Designing a minibinder for BrxF

How can a small helical protein grip a surface that is partly oily, partly polar and partly charged? That is the problem posed by the BREX-3 system P-loop-containing protein BrxF, from Bacillota. The site mixes helices and loops, with leucine and tyrosine side chains lying among asparagines, acids and bases. A binder must cover the nonpolar patches while finding partners for the polar groups it shields from water.

Target sequence: MGIDCNIKDLGRIWNINNHYPVFSILQVDRIANEFKDFYYIALGEILSSSLLKYGKDDRKDYVIYEMDNIFHNMDSKKLIIDHIDILFNPDYRIDILGYFIQLARNRRIIVIWPGEYVSGTLTYATPEYRNYKKYSIKDYNIICLI

Starting binder, 68 residues: SDEELVERLIKEFVKAVGSPEAVNPETARAFLKKRLAGMDPERRERVTKLFIAELATNIHLYRALAKQ

Every structure and binding effect described here is computed, and none has been measured.

At the start, the binder works mainly through its third helix. Its Lys49 and Ala53 lie against the target's loop residue Tyr129, while its Thr57 and Asn58 meet the target around Ile86 and Asn89. Farther along, binder His60 rests on target Gly44, Glu45 and His83, and binder Leu61 and Leu65 cover target Leu52. From the first helix, Glu7 forms a salt bridge with target Lys56. Each trial alters the working design, meaning the best so far, and is compared with it. All substitutions are in the binder.

Trial 1. What happens with T57W, midway along the third helix? Prediction: affinity decreases sharply. Thr57 makes a backbone-to-backbone hydrogen bond with target Ile86, packs against Phe88 and Asn89, and hydrogen-bonds to Asn131. With tryptophan, the model cannot place the binder reliably, so its new contacts are unknown. A plausible inference is that the double ring is too large for a spot where the two backbones come so close. The working design keeps Thr57.

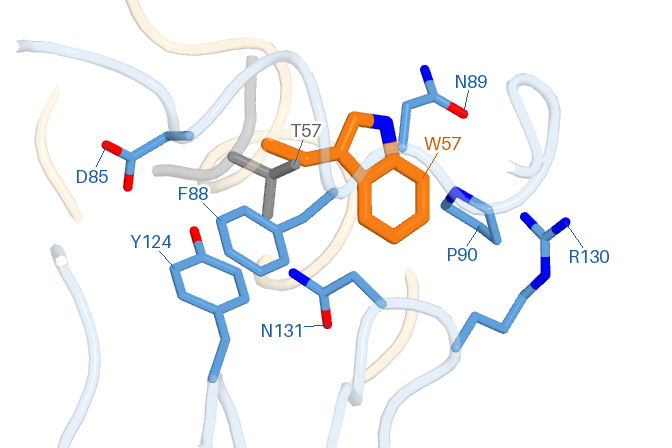
T57W beside target Asp85, Phe88, Asn89 and Asn131, with the old side chain gray, the new one orange and target residues blue. Here and below, any dashes link polar atoms that lie close in one sampled model; the description keeps to bonds found in a majority of the models.

Trial 2. What does A56T do, one residue earlier? Prediction: affinity increases. Alanine only grazes target Asp85 and Tyr124, and threonine does the same. The added hydroxyl and methyl groups could suit a partly polar surface, but the contacts do not explain the gain. A56T enters the working design.

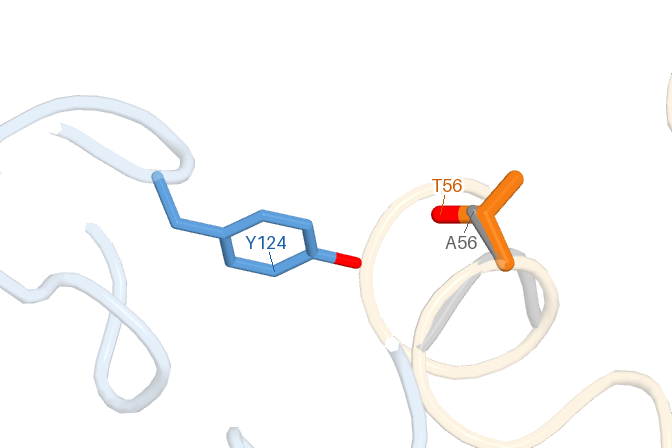
A56T shown with target Tyr124.

Trial 3. How does the design respond to L65A, near the end of the third helix? Prediction: there is a decrease in affinity. Leu65 packs against target Leu52, whereas alanine hardly reaches it. Two leucines in contact shelter each other from water, and shortening one probably gives up that benefit. Leu65 stays.

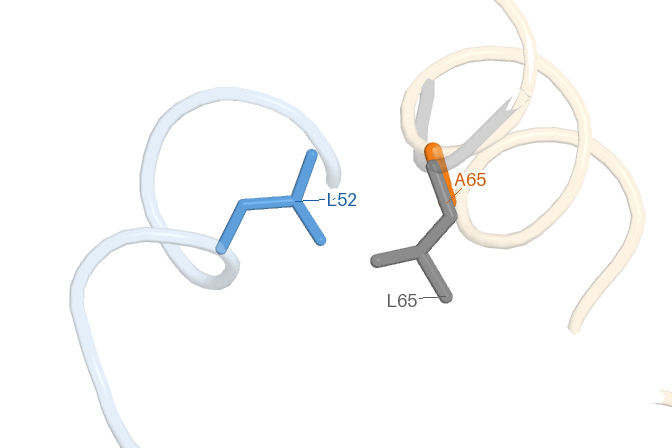
L65A shown with target Leu52.

Trial 4. What follows from N58E, which trades an amide in the third helix for a longer acid? Prediction: affinity is about the same. Asn58 hydrogen-bonds to target Asn89, and glutamate keeps that partner while also reaching Tyr92. Elsewhere, binder Arg29 and Ile52 pick up target Tyr129, and Lys49 picks up Glu128. However, the Glu7 salt bridge disappears, as do the hydrogen bond from His60 to target His83 and the packing of Leu61 on target Ser48. The gains and losses may cancel. The working design retains Asn58.

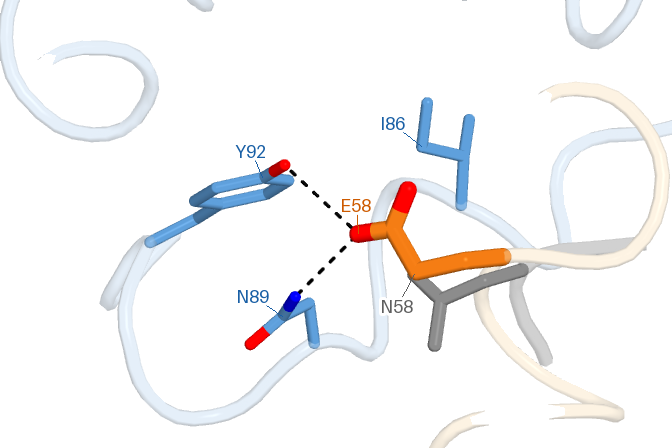
N58E shown with target Ile86, Asn89 and Tyr92.

Trial 5. What about L50F+T57F, two aromatic rings on the third helix? Prediction: affinity decreases. Phe50 lies against target Tyr129, as Leu50 does. Phe57 keeps the backbone bond to target Ile86 and spreads over Asp85, Asn89, Pro90, Tyr124 and Asn131. Lacking a hydroxyl, it cannot make the hydrogen bonds that Thr57 forms here with Tyr124 and Asn131, and neighboring Asn58 loses its bond to target Asn89. Trading polar bonds for bulk may be the cost, although the two substitutions are not separated. Neither is kept.

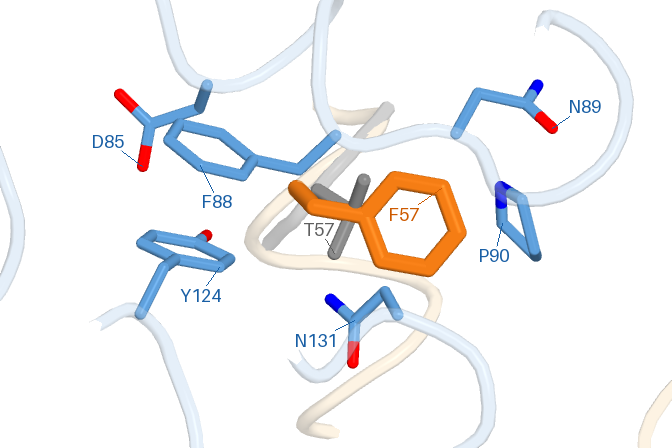
T57F shown with target Asp85, Phe88, Asn89, Pro90, Tyr124 and Asn131.

Trial 6. What is the effect of K11E+K49L, replacing lysines in the first and third helices? Prediction: the pair increases affinity. Position 11 has no lasting target contact before or after. Lys49 packs against target Tyr129, and Leu49 covers both Tyr129 and Glu128. Other binder residues also engage this loop: Arg29 hydrogen-bonds to Tyr129, Ile52 packs against it, and Leu50 meets Arg130. Meanwhile, binder Leu61 loses its packing on target Ser48, and Ala64 leaves target Leu52.

Leucine may give the tyrosine ring a better nonpolar partner than a flexible, charged lysine does. The pair also makes the binder more negative, however, and neither substitution can claim the credit alone. Both join the working design.

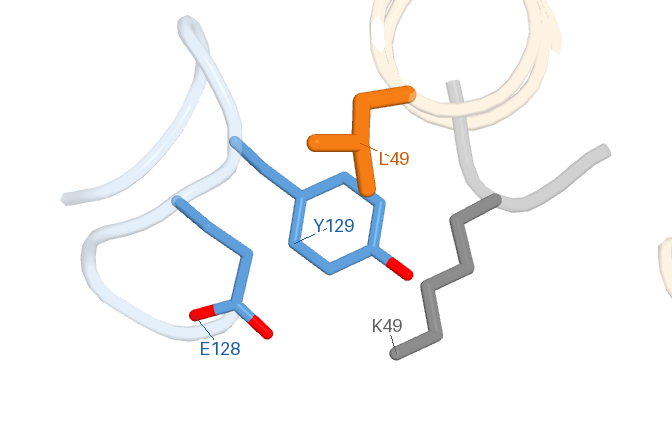
K49L shown with target Glu128 and Tyr129.

Trial 7. How does L49M+L50M fare, with neighboring leucines exchanged for methionines? Prediction: affinity goes down. Met49 keeps target Tyr129 but loses Glu128, and Met50 gives up Arg130 and only brushes Tyr129. Binder Arg29 and Ile52 also let go of Tyr129, and Ala53 loses its backbone hydrogen bond to target Asn131. Leu61 and Ala64 regain their earlier packing. The unbranched, flexible methionines may support the loop less well, though the share of each is unknown. Both leucines remain.

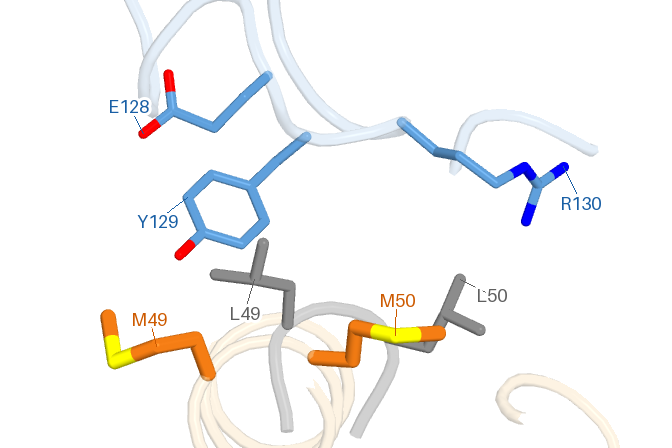
L49M+L50M shown with target Glu128, Tyr129 and Arg130.

Trial 8. What does T57M do in the middle of the third helix? Prediction: a large decrease in affinity results. Methionine preserves the backbone bond to target Ile86 and the packing on Asn89 and Asn131, but touches Pro90 in place of Phe88. Binder Ala53 stops packing against target Asn131, and Leu61 loses target Arg59. Even a flexible side chain seems to need too much room here, perhaps displacing its neighbors. The substitution is dropped.

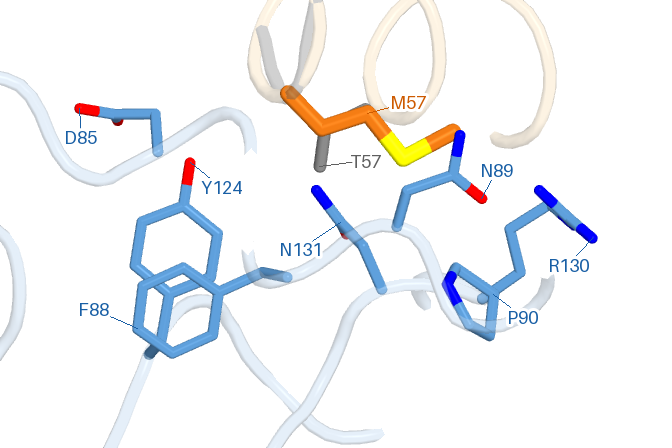
T57M shown with target Phe88, Asn89, Pro90 and Asn131.

Trial 9. What comes of L50F+A53S, about a helical turn apart? Prediction: affinity decreases steeply. Leu50 packs against target Arg130, while Phe50 finds no steady partner. Ala53 packs against target Tyr129 and Asn131 and bonds to Asn131 through its backbone. Serine keeps the Tyr129 contact and the backbone bond, exchanging the Asn131 packing for a further hydrogen bond. Binder Leu61 regains target Ser48.

An extra hydrogen bond need not pay, since a buried hydroxyl must first shed its water. Still, either substitution could be responsible, and the contacts do not account for so large a loss. Neither is carried forward.

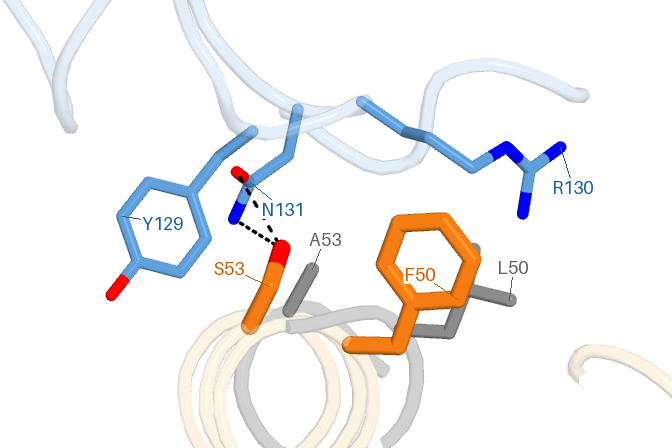
L50F+A53S shown with target Tyr129, Arg130 and Asn131.

Trial 10. How does A53Y, a phenol ring in place of a methyl group, affect the design? Prediction: affinity decreases. Tyr53 still touches target Tyr129, but loses both the packing and the backbone bond that alanine has with Asn131. Binder Arg29, Leu49 and Leu50 lose their respective contacts with target Tyr129, Glu128 and Arg130. Away from the loop, Glu11 gains a salt bridge to target Lys56, and Leu61 and Ala64 recover their packing. The ring probably holds the loop away from the helix. Ala53 stays.

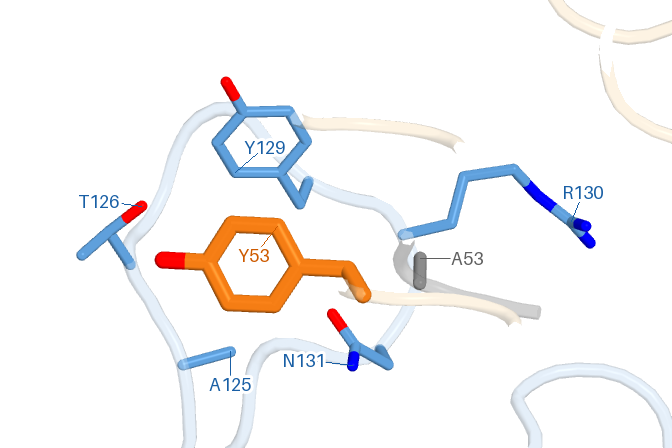
A53Y shown with target Tyr129, Arg130 and Asn131.

Trial 11. And A53L, an aliphatic side chain at the same position? Prediction: this also decreases affinity. Like tyrosine, leucine keeps only target Tyr129 and gives up Asn131. The same loop contacts of binder Arg29, Leu49 and Leu50 vanish, while Leu61 and Ala64 again pack against target Ser48 and Leu52. Such similar patterns from different chemistries suggest that size is the trouble. The working design is unchanged.

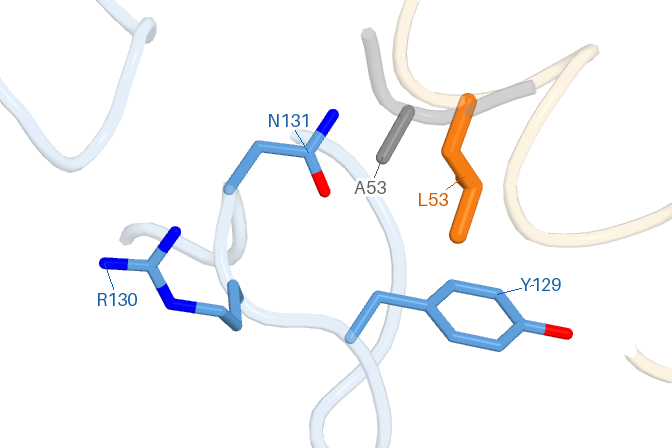
A53L shown with target Tyr129, Arg130 and Asn131.

Trial 12. What happens with T57L, a branched hydrocarbon in place of threonine? Prediction: affinity decreases by a wide margin. Locally little changes, as leucine keeps the backbone bond to target Ile86 and packs against Phe88, Asn89 and Asn131. Farther off, binder Arg29, Leu49 and Leu50 lose their holds on target Tyr129, Glu128 and Arg130, while Leu61 regains Ser48. The larger side chain may fit only by shifting the helix against the loop. Leucine is not adopted.

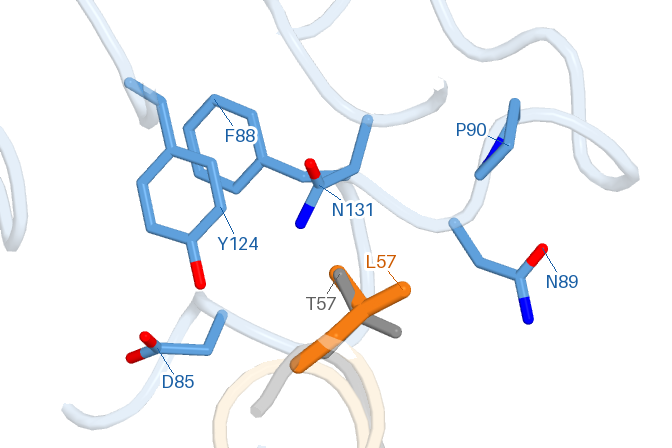
T57L shown with target Phe88, Asn89 and Asn131.

Trial 13. What does L49Y do earlier in the third helix? Prediction: a decrease in affinity follows. Tyrosine keeps target Tyr129 and adds a hydrogen bond to Thr126, but loses leucine's contact with Glu128. Binder Arg29 and Ile52 part from Tyr129, Leu50 moves from Arg130 to Tyr129, and Leu61 and Ala64 regain their packing. The new bond apparently does not make up for the rearrangement around the loop. Leu49 is retained.

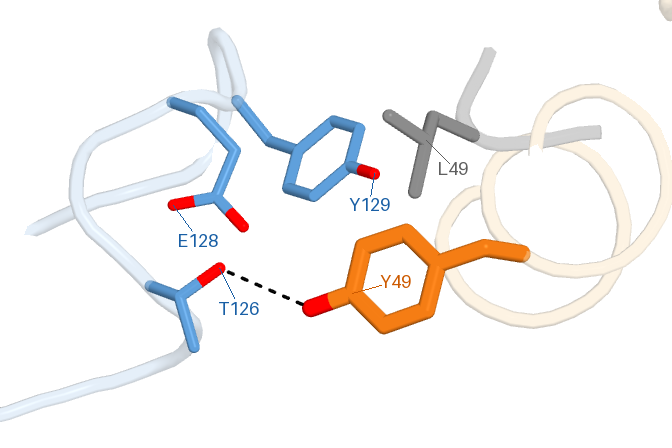
L49Y shown with target Thr126, Glu128 and Tyr129.

Trial 14. How does the design respond to T57S, which removes a methyl group? Prediction: affinity increases. Serine keeps the backbone bond to target Ile86 and the packing on Asn89, but no longer packs against Phe88. It hydrogen-bonds to Asn131, which threonine merely packs against in the working design. Given the losses with larger residues, a likely reading is that this spot is cramped and that a smaller side chain can place its hydroxyl more freely. T57S becomes part of the working design.

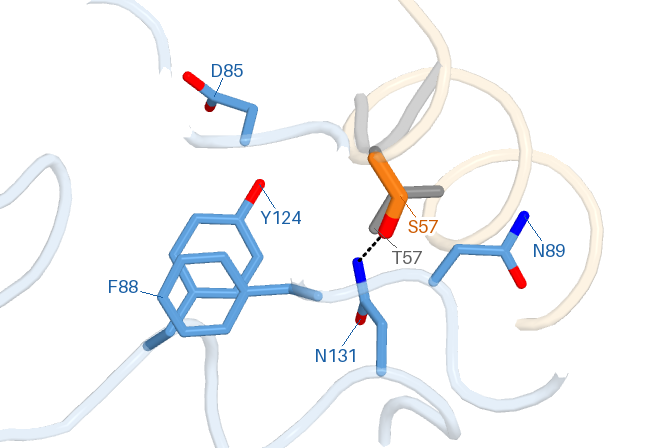
T57S shown with target Phe88, Asn89 and Asn131.

Trial 15. What is the result of E7D+L65M, in the first and third helices? Prediction: affinity is essentially unchanged. Asp7 forms the same salt bridge to target Lys56 as Glu7, and Met65 takes over the packing of Leu65 on target Leu52. Unlike alanine, methionine appears long enough to cover that patch. The pair is not kept.

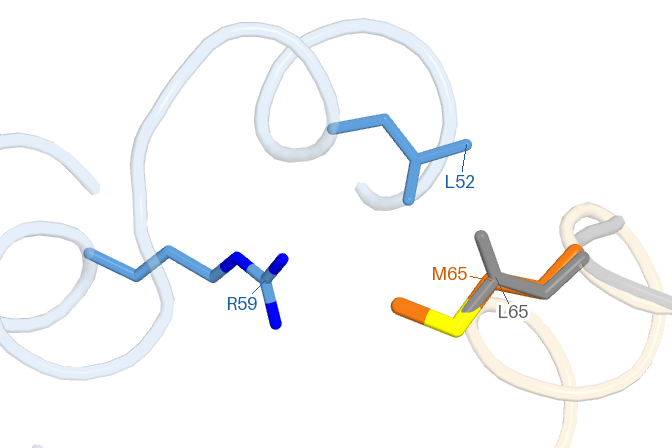
L65M shown with target Leu52 and Arg59.

Trial 16. What does E7D do by itself? Prediction: affinity holds about level. The acid is one carbon shorter but still pairs with target Lys56, perhaps because the lysine is flexible enough to meet either partner. This result also suggests that the previous pair was not hiding opposing effects. Glu7 remains.

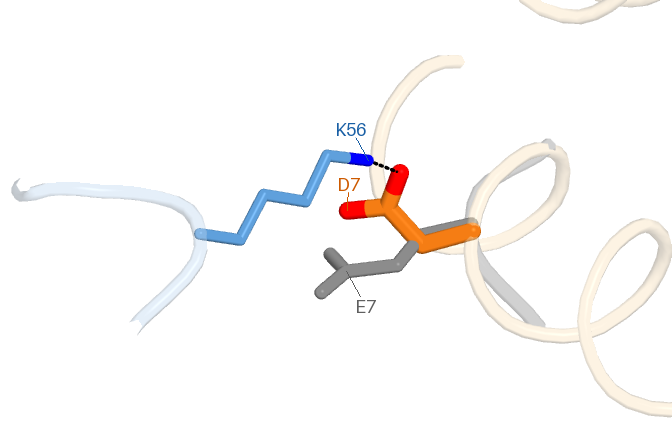
E7D shown with target Lys56.

The best design overall is the one from trial 14, carrying K11E+K49L+A56T+T57S. Its predicted affinity is far higher than that of the starting binder, and its interface is modelled with confidence. In this complex, binder Thr56 joins Ser57 and the backbone of Ala53 in hydrogen bonding to target Asn131, a contact not seen when A56T is first introduced.

Final binder: SDEELVERLIEEFVKAVGSPEAVNPETARAFLKKRLAGMDPERRERVTLLFIAELTSNIHLYRALAKQ

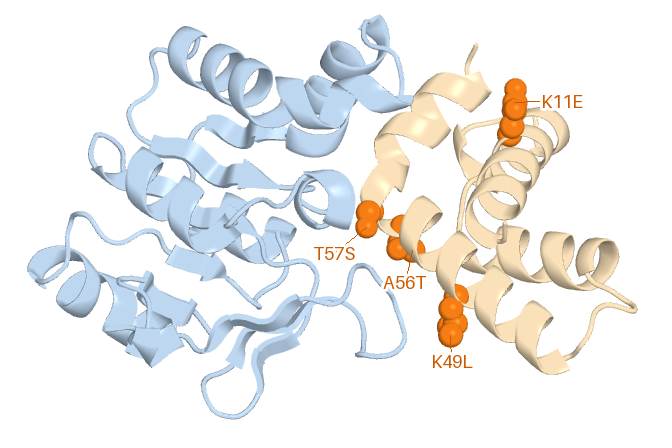
The whole final complex, with the target pale blue, the binder pale orange and the side chains that differ from the start as orange spheres.

What does this target want from a binder? The predictions favor a helix with small side chains at the center of its binding face. Serine does best among the residues tried at binder position 57, close to target Ile86, Asn89 and Asn131. Alanine is favored at 53, against target Tyr129 and Asn131, and threonine is preferred to alanine at 56. Around the target's Tyr129 loop, the predictions favor leucines at 49 and 50, supported by Arg29 and Ile52, though Leu49 arrives together with Glu11 and position 50 is never varied alone.

Toward the end of the helix, the predictions favor a sizable nonpolar residue at 65, leucine or methionine, to cover target Leu52. Either acid serves at 7 opposite target Lys56, and asparagine or glutamate at 58 opposite target Asn89. Binder His60 and Leu61 also carry the modelled interface, but no alternatives are tested. The changes to avoid are bulk at 57 above all, bulk at 53, alanine at 65, and substitutions that gain a hydrogen bond while loosening the packing around Tyr129.